Nanobody design against a Chryseobacterium multiubiquitin domain-containing protein

The site on this target posed a problem of mixed chemistry. A strand bearing valine and tryptophan and a helix bearing isoleucine offered nonpolar surface, but acidic, basic and amide side chains lay all around them. A binder had to cover the greasy part while accommodating polar neighbours of both charges. The target was a multiubiquitin domain-containing protein from Chryseobacterium, possibly a single domain of it, and the binder was a 125-residue nanobody. All structures and binding outcomes here came from computation, not from measurement.

Target sequence: MELDINSVNSQNNGNGKKPDVVIYVNGRENVWNEKEINFVQIIKIAFGNFENSESAAYTVAFKRGQGNKPEGVLNLGESVKVKDKMIFNATRTDKS

Starting nanobody: QVQLVESGGGSVQAGGSLRLSCVASGDANRILSYGWFRQAPGKEREGVAALNTVLDKTYYADSVKGRFTVSLDNAKNTVYLQMNSLKPEDTALYYCAAQVKFVGRGLEPSGYSYWGQGTQVTVSA

The two are predicted to dock like this:
């Protein structure tokens, strides 16, 4: 993972630095410049925080993924490689 | 709606230190990233430091690396900027800012939706 990912530091003018991509989380556009994204990160983007408790259940699905896994379900502790315009759909279910 | 209030600005001689605070209120639990920005008279607003809460990473402008440290007290919804080894060129109005979605890079002002009113830092030679 590169240092200063959101920095204006042009580490050799981006040579060896990945360009920013756009991902969609629940239909909202987000710029992302990391190679991968994990379950908790998606939940934080979607809902503001991640509540690891019995009172909350989360799901994450993705579309337009890379290579041989273009769609799927992402579980806690898992990551996926990020592709430009990749789509994430996340849900949160609270006990009433 | 997020509200941000900065404090801790003031006057100090070169080589001195100051610690800025920014208290976030309202929908502060939606904040994905905090940023510190500054604007000197006649210059464009520039990013100084940022803290990405999704990645748990901090970022600094080259001009302040090694001298400034950004940190977050999540229990108090308060972000800090510790400024050491201050130089006259650090003189500026310092702003706290917040992102609730990622737009652009973390040190780019255009990526931030919520802004404080600013706190003045003056460093005399």
């Amino acid at each position: 993972m590169e240092l200063d990912i959101n920095s204006v530091n042009s580490q050799n003018n981006g040579n060896g630095k990945k360009p920013d991509v756009v991902i969609y989380v629940n239909g909202r556009e987000n710029v992302w410049n990391e190679k991968e994204i994990n379950f908790v990160q998606i939940i934080k983007i979607a809902f503001g925080n991640f509540e690891n408790s019995e009172s909350a259940a989360y799901t994450v699905a993705f579309k337009r993924g890379q290579g041989n896994k273009p769609e799927g379900v992402l579980n806690l502790g898992e990551s996926v490689k990020v592709k430009d315009k990749m789509i994430f759909n996340a849900t949160r279910t609270d006990k009433s | 709606q997020v509200q941000l209030v900065e404090s801790g600005g003031g006057s100090v001689q070169a080589g001195g230190s100051l610690r800025l605070s920014c208290v976030a209120s309202g929908d502060a639990n939606r904040i994905l990233s905090y940023g510190w920005f500054r604007q000197a008279p006649g210059k464009e607003r520039e990013g100084v430091a940022a803290l990405n809460t999704v990645l748990d990473k901090t970022y600094y402008a080259d001009s302040v690396k090694g001298r400034f440290t950004v940190s977050l007290d999540n229990a108090k919804n308060t972000v800090y900027l510790q400024m050491n080894s201050l130089k006259p060129e650090d003189t500026a109005l310092y702003y706290c800012a917040a992102q609730v979605k990622f737009v652009g890079r973390g040190l780019e002002p255009s990526g931030y939706s919520y802004w404080g009113q600013g706190t003045q830092v003056t460093v005399s030679a």

Residues are numbered sequentially along each chain, not by an antibody scheme. In the starting model, the binder's L32 (CDR1), V54 and L55 (CDR2) and F102 (CDR3) gathered around target W32 and I45, and binder K57 formed a salt bridge with target E34. Each step mutated the baseline, meaning the best design up to that point.

Step 1. V54T lowered the predicted affinity. In CDR2, V54 had packed against target W32, Q41 and I45, whereas the threonine variant could not be placed with confidence. Threonine has nearly the shape of valine but trades a methyl for a hydroxyl, which suggested that polarity was costly here.

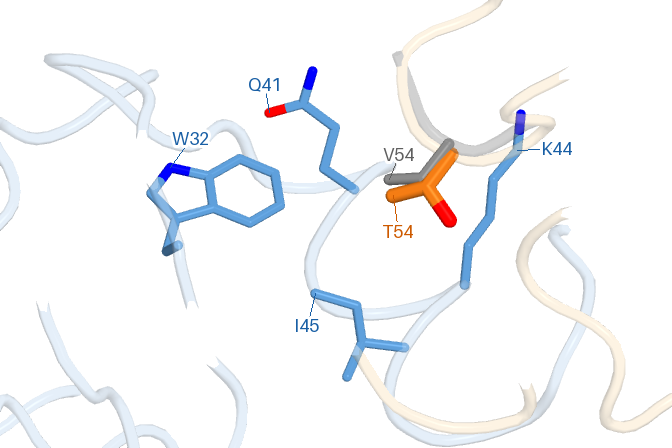
V54T beside target W32, Q41 and I45, with the old side chain gray, the new one orange and target residues blue. Here and below, any dashes link polar atoms that lie close in one sampled model; only those that persist from model to model count as bonds in the text.

Step 2. L107E left the score essentially level, and the baseline was kept. This CDR3 leucine had only grazed target V8. In a shifted pose the glutamate lay against target L3, while binder F102 lost its packing on target W32. The gain and the loss may have offset each other.

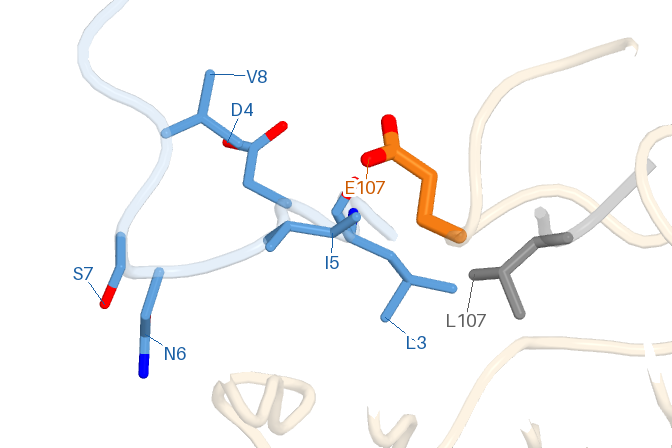
L107E near target residues L3 to V8.

Step 3. V54S was expected to be a much weaker binder. No reliable pose replaced the valine's contacts with target W32, Q41 and I45. Serine is both polar and smaller, so the heavier penalty relative to threonine plausibly reflected a further loss of nonpolar surface.

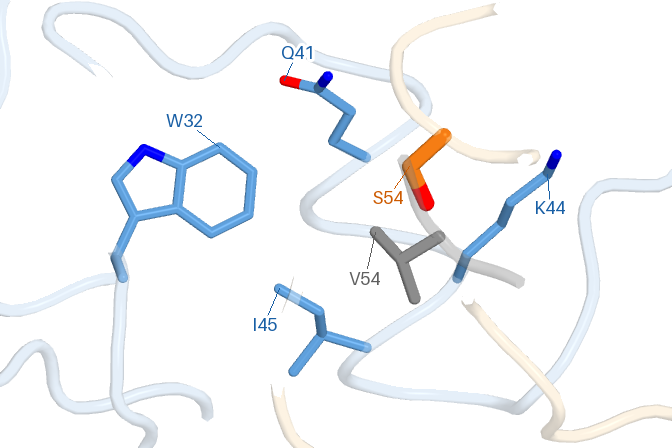
V54S with target W32, Q41, K44 and I45.

Step 4. V54W was far inferior by the score, and its binding mode was uncertain. Tryptophan is largely nonpolar, but its double ring probably could not fit where valine had sat between the target's strand and helix. Size appeared to matter as well as polarity.

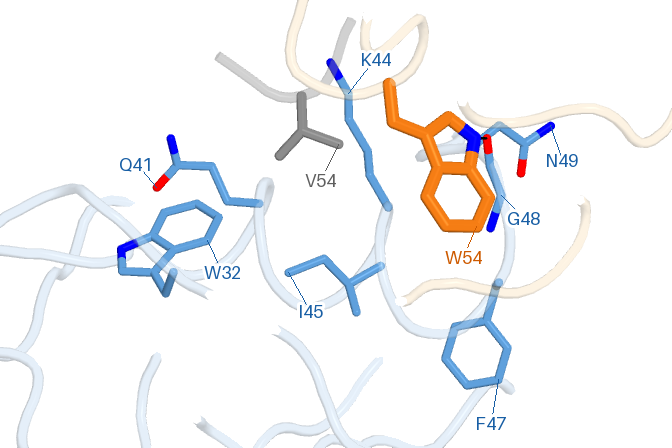
V54W among target W32, Q41, K44, I45 and F47.

Step 5. F102Y gave a much higher predicted affinity and became the baseline. Both CDR3 residues made backbone hydrogen bonds to target N30 and V31 and packed on target W32 and I45. With tyrosine the pose shifted, and packing on V31 gave way to packing on N30. A ring with a polar tip may suit this border between greasy and polar surface, although no hydrogen bond from the hydroxyl was seen to explain so large a gain.

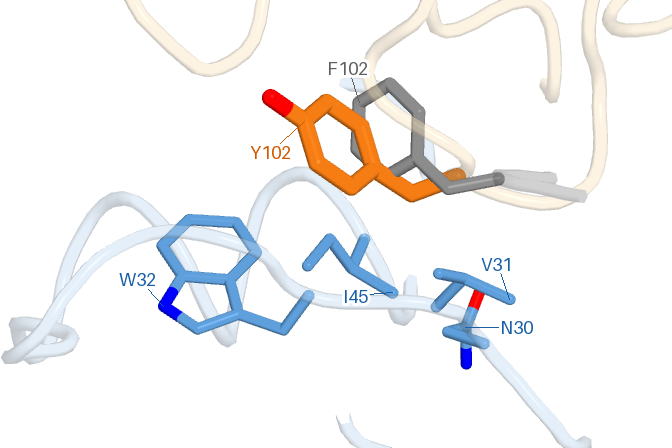
F102Y against target N30, V31, W32 and I45.

Step 6. R30Y+I31L+T53Y+Y102A was inferior by the score. In a shifted pose, binder Y30 packed on target F47, giving up the arginine's hydrogen bond to the A46 backbone and its proximity to the like-charged R28. Binder L31 still just brushed target G48, while binder Y53 added packing on target K44 and, like binder N74, a hydrogen bond to target N49. However, A102 kept only a faint touch on target V31. Losing the tyrosine's contacts may have outweighed these gains, but no mutation was isolated.

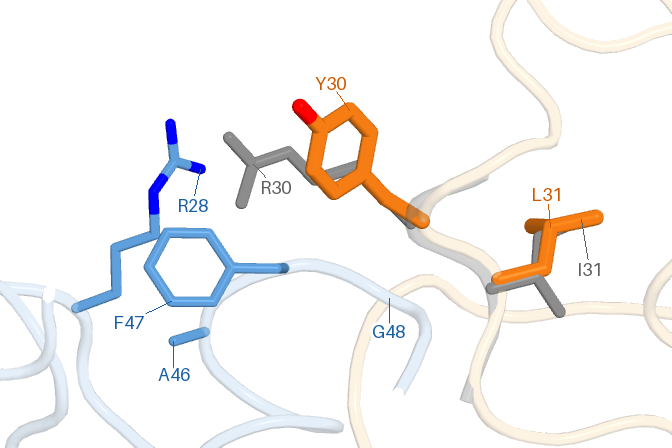
R30Y and I31L near target R28, A46, F47 and G48.

Step 7. V54K sharply reduced the predicted affinity and yielded no trustworthy pose. A long, charged side chain replaced the compact one that had fitted against target W32, Q41 and I45. Burying that charge, close to target K44, was a likely cost.

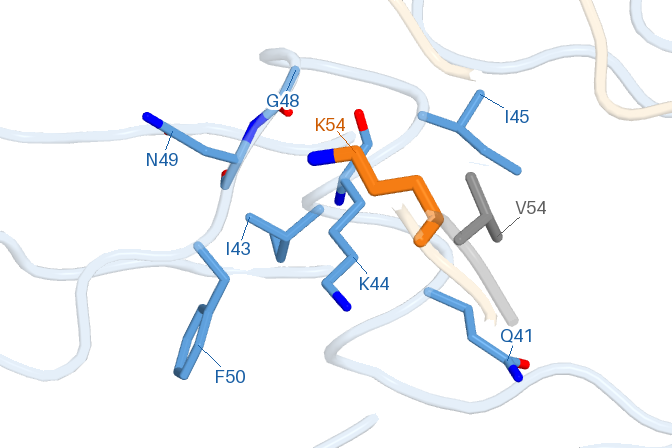
V54K laid onto the earlier design's pose, near target Q41, K44 and I45.

Step 8. N29D+L32D+D56K+R105K was expected to bind far more weakly, and the complex could not be modelled confidently. In the baseline, binder L32 had packed on target I45 and binder D56 had formed a salt bridge with target K44, while N29 and R105 had made little or no contact. A carboxylate facing isoleucine and a lysine facing lysine were both plausible causes.

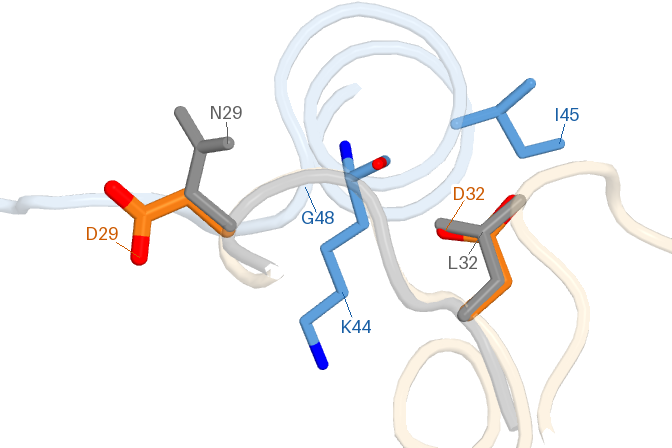
L32D and N29D laid onto the earlier design's pose, by target K44, I45 and G48.

Step 9. G104L scored far below the baseline. The CDR3 glycine had brushed target N33, but leucine found no lasting contact and the pose moved. Binder R105 gained a hydrogen bond to N33, yet binder L32 left target I45 and binder Y102 lost its hold on target N30. The bulkier residue seemed to have unseated its neighbours.

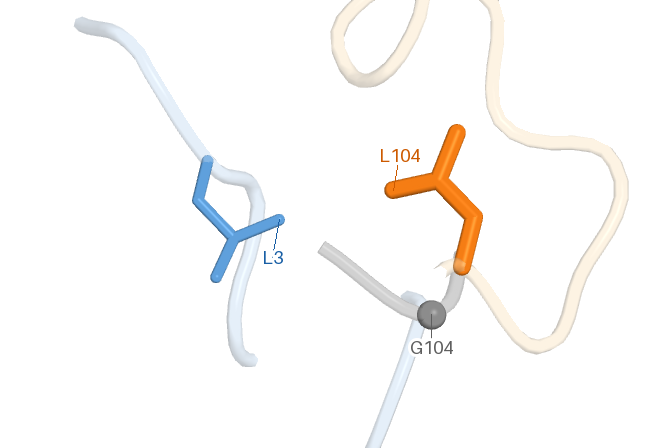
G104L with target L3, the old binder laid onto the new pose.

Step 10. N29L+K101I+V103T+R105Y had a much lower predicted affinity. Binder K101 had packed on target E29 and N30, which isoleucine scarcely reached. Binder positions 29 and 103 stayed marginal, and Y105 gained hydrogen bonds to target D20 and N33. Removing a positive charge beside E29 may have hurt, but the contacts did not clearly account for the size of the drop.

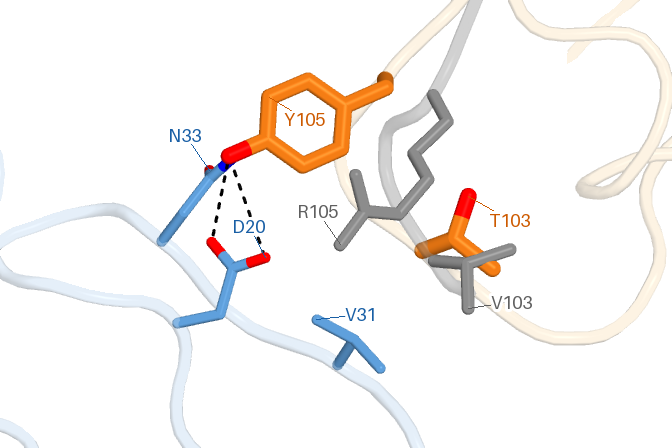
R105Y and V103T near target D20, V31 and N33.

Step 11. L55R was markedly inferior by the score. The CDR2 leucine had packed on target W32 and E34. In a shifted pose, arginine kept the E34 packing and added a salt bridge to it and a hydrogen bond to target N33, but left W32. Exposed polar bonds compete with water, and apparently could not repay the lost cover on the tryptophan.

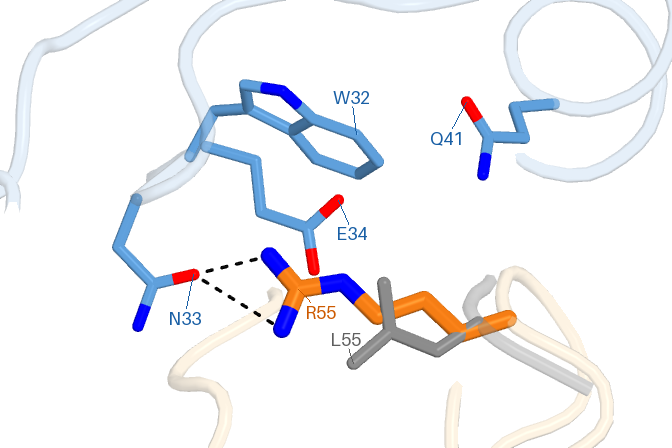
L55R by target W32, N33 and E34, the old binder laid onto the new pose.

Step 12. L32F was expected to be a weaker binder. Phenylalanine still packed on target I45, but the pose changed, and binder Y102 lost its contacts with target N30 and I45. Since both binder residues had leaned on I45, the larger ring probably crowded the tyrosine out.

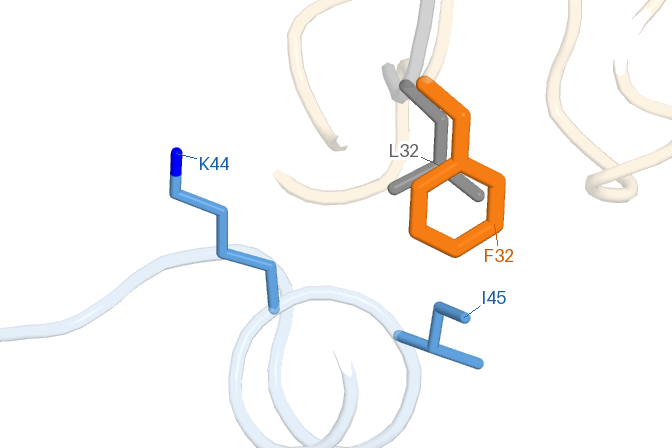
L32F by target K44 and I45, the old binder laid onto the new pose.

Step 13. K57R+V103S+G104P+R105H was superior by the score and was carried forward as the baseline. Binder K57 and R105 had lacked stable contacts in the previous baseline. Now R57 formed a salt bridge with target E34, despite lying near target K17, and H105 packed on and hydrogen-bonded to target D20. Binder P104 packed on target V31 and N33, where glycine had only skimmed N33, and S103 remained peripheral. Proline may also have stiffened the loop, but the credit belonged to the set as a whole.

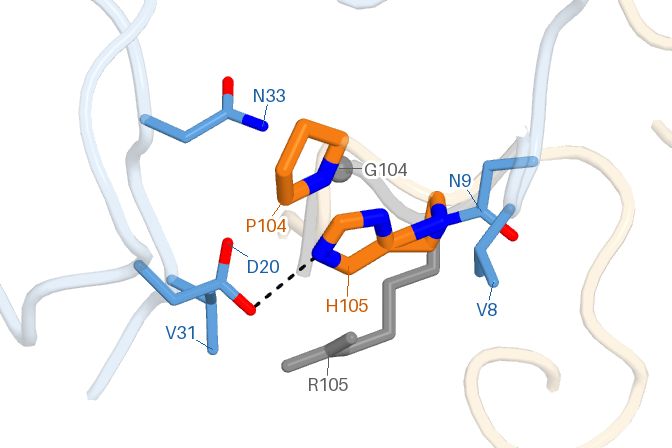
G104P and R105H near target D20, V31 and N33, the old binder laid onto the new pose.

Step 14. R57K+Y102F+P104G+H105R made the predicted affinity much lower. It restored the starting sequence apart from S103. The pose shifted, binder F102 packed on target W32 and I45 without the backbone hydrogen bonds, G104 hardly touched the target, and binder R30 lost its bond to target A46. Binder K57 and R105 formed salt bridges with target E34 and D20, respectively, though R105 sat near target K17. These ion pairs apparently could not replace a well-seated CDR3.

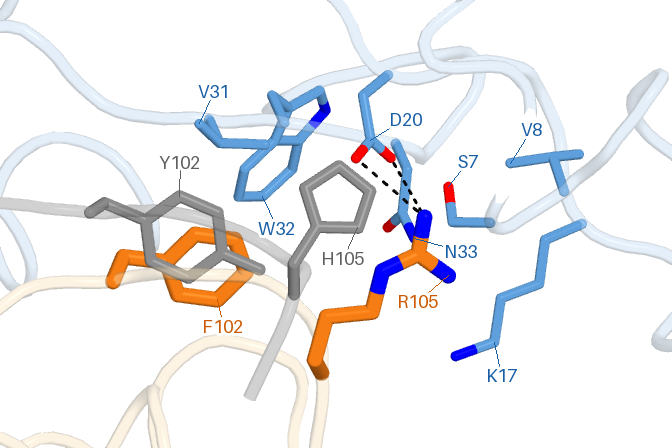
Y102F and H105R with target K17, D20, V31 and W32.

Step 15. I31V+D56K+Y102M+G106T was expected to be a far weaker binder. Binder M102 reproduced the tyrosine's contacts, and V31 and T106 contributed little. Binder K56, however, faced target K44 with a like charge where aspartate had formed a salt bridge. In the altered pose, binder H105 left target D20 and binder P104 left target N33. The charge reversal was a likely cause, though it was not tested alone.

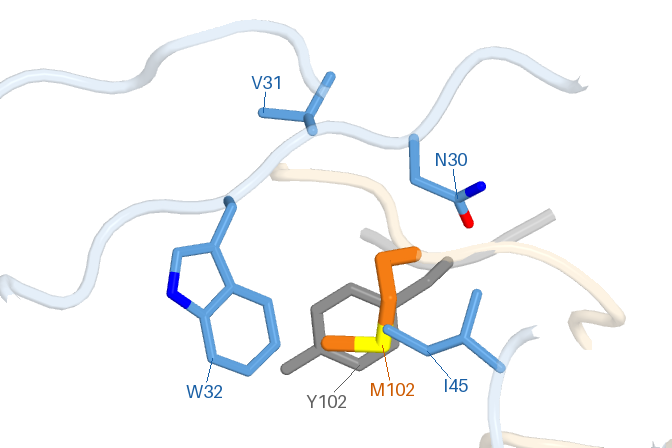
Y102M against target N30, V31, W32 and I45.

Step 16. P104F was far inferior by the score. Proline had packed on target V31 and N33, whereas phenylalanine made no consistent contact. As the pose shifted, binder L55 gained packing on target E34, but binder H105 lost target D20. As with leucine, a large side chain here seemed to disturb the loop's fit.

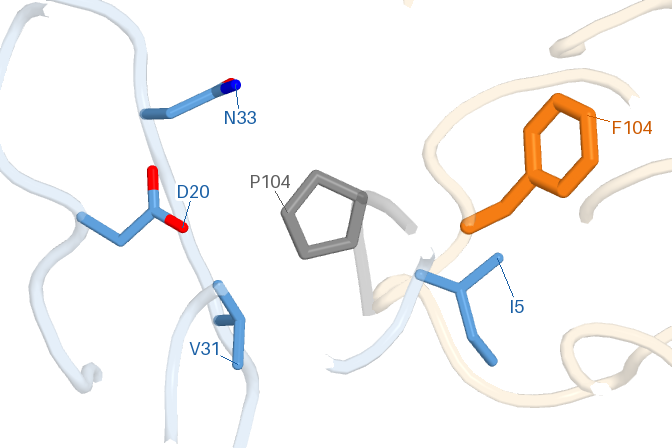
P104F near target I5, D20, V31 and N33.

Step 17. S33A+S103V+H105Y+G106M left the predicted affinity about unchanged and was not adopted. Binder Y105 packed on and hydrogen-bonded to target D20 as histidine had, suggesting that either polar ring could serve. Binder positions 33 and 106 stayed clear of the target, and 103 still only grazed target V31.

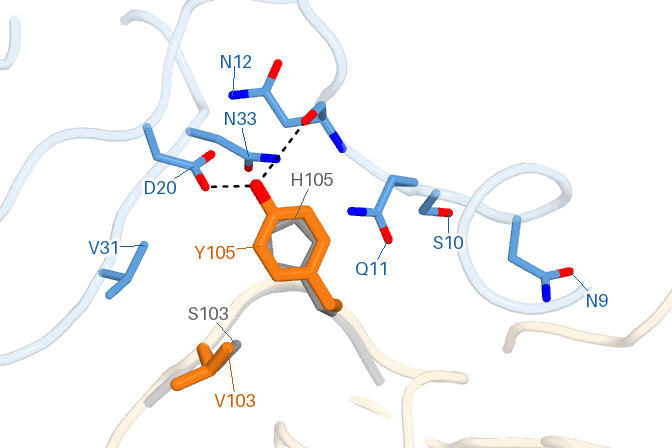
H105Y and S103V near target D20, V31 and N33.

Step 18. L32K+R57S+Y59I+Y102D was expected to bind much more weakly, with no dependable pose. Charges replaced binder L32 and Y102, which had both covered target I45, and serine removed the R57 salt bridge to target E34. Binder Y59 had made no stable contact. Charge on the nonpolar patch was a probable, but not isolated, cause.

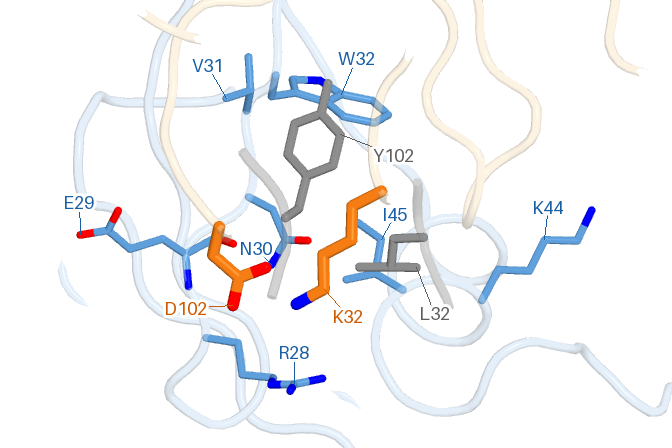
Y102D and L32K by target N30, V31, W32 and I45.

Step 19. V100I made no appreciable difference to the score, so the baseline stood. Neither side chain at this CDR3 position held a contact with the target, and the extra carbon presumably had little to act on.

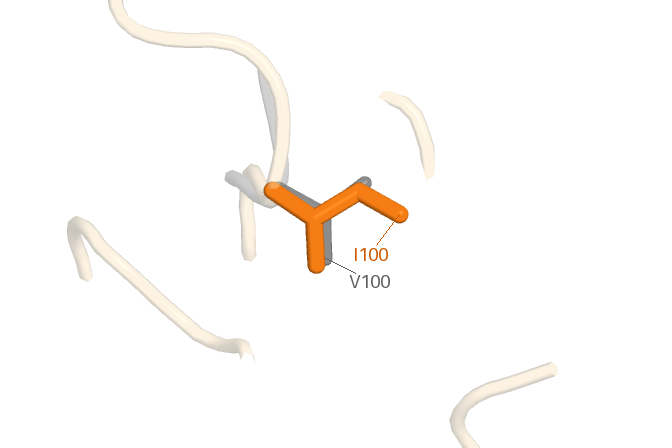
V100I, with no target residue close enough to be drawn.

The best design overall was that of step 13, which carried K57R+F102Y+V103S+G104P+R105H relative to the start. Its interface was modelled with confidence, and its predicted affinity was far higher than that of the starting nanobody.

Final nanobody: QVQLVESGGGSVQAGGSLRLSCVASGDANRILSYGWFRQAPGKEREGVAALNTVLDRTYYADSVKGRFTVSLDNAKNTVYLQMNSLKPEDTALYYCAAQVKYSPHGLEPSGYSYWGQGTQVTVSA

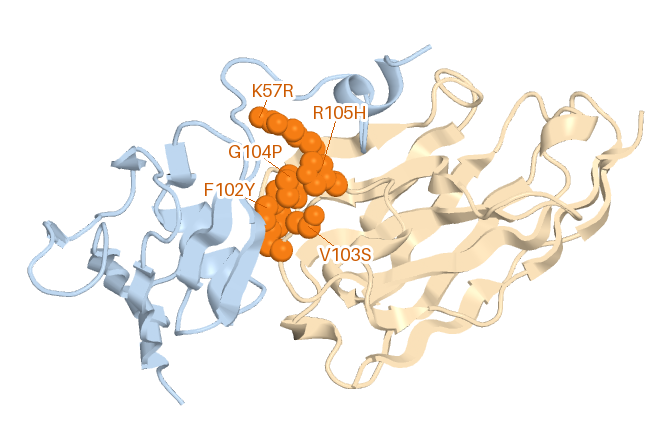
The final complex, with the target pale blue, the binder pale orange and side chains that differ from the start as orange spheres.

The predictions favored closely fitted cover over target W32 and I45. In the binder, this meant a small nonpolar valine at 54, leucines at 32 and 55, and tyrosine at 102, whose backbone also bonded to target N30 and V31. Around that core, the favored design paired binder D56 with target K44 and binder R57 with target E34, set a compact proline at 104 against target V31 and N33, and offered target D20 a hydrogen-bonding ring at 105, where histidine and tyrosine looked comparable. Those outer preferences were less certain, because they rested mostly on combined mutations.

The predictions argued against polar or oversized residues at binder position 54, bulk at 32 or 104, charge on the nonpolar patch, and a positive residue at 56 facing target K44. New hydrogen bonds and salt bridges were not favored when they came at the expense of packing on target W32 and I45.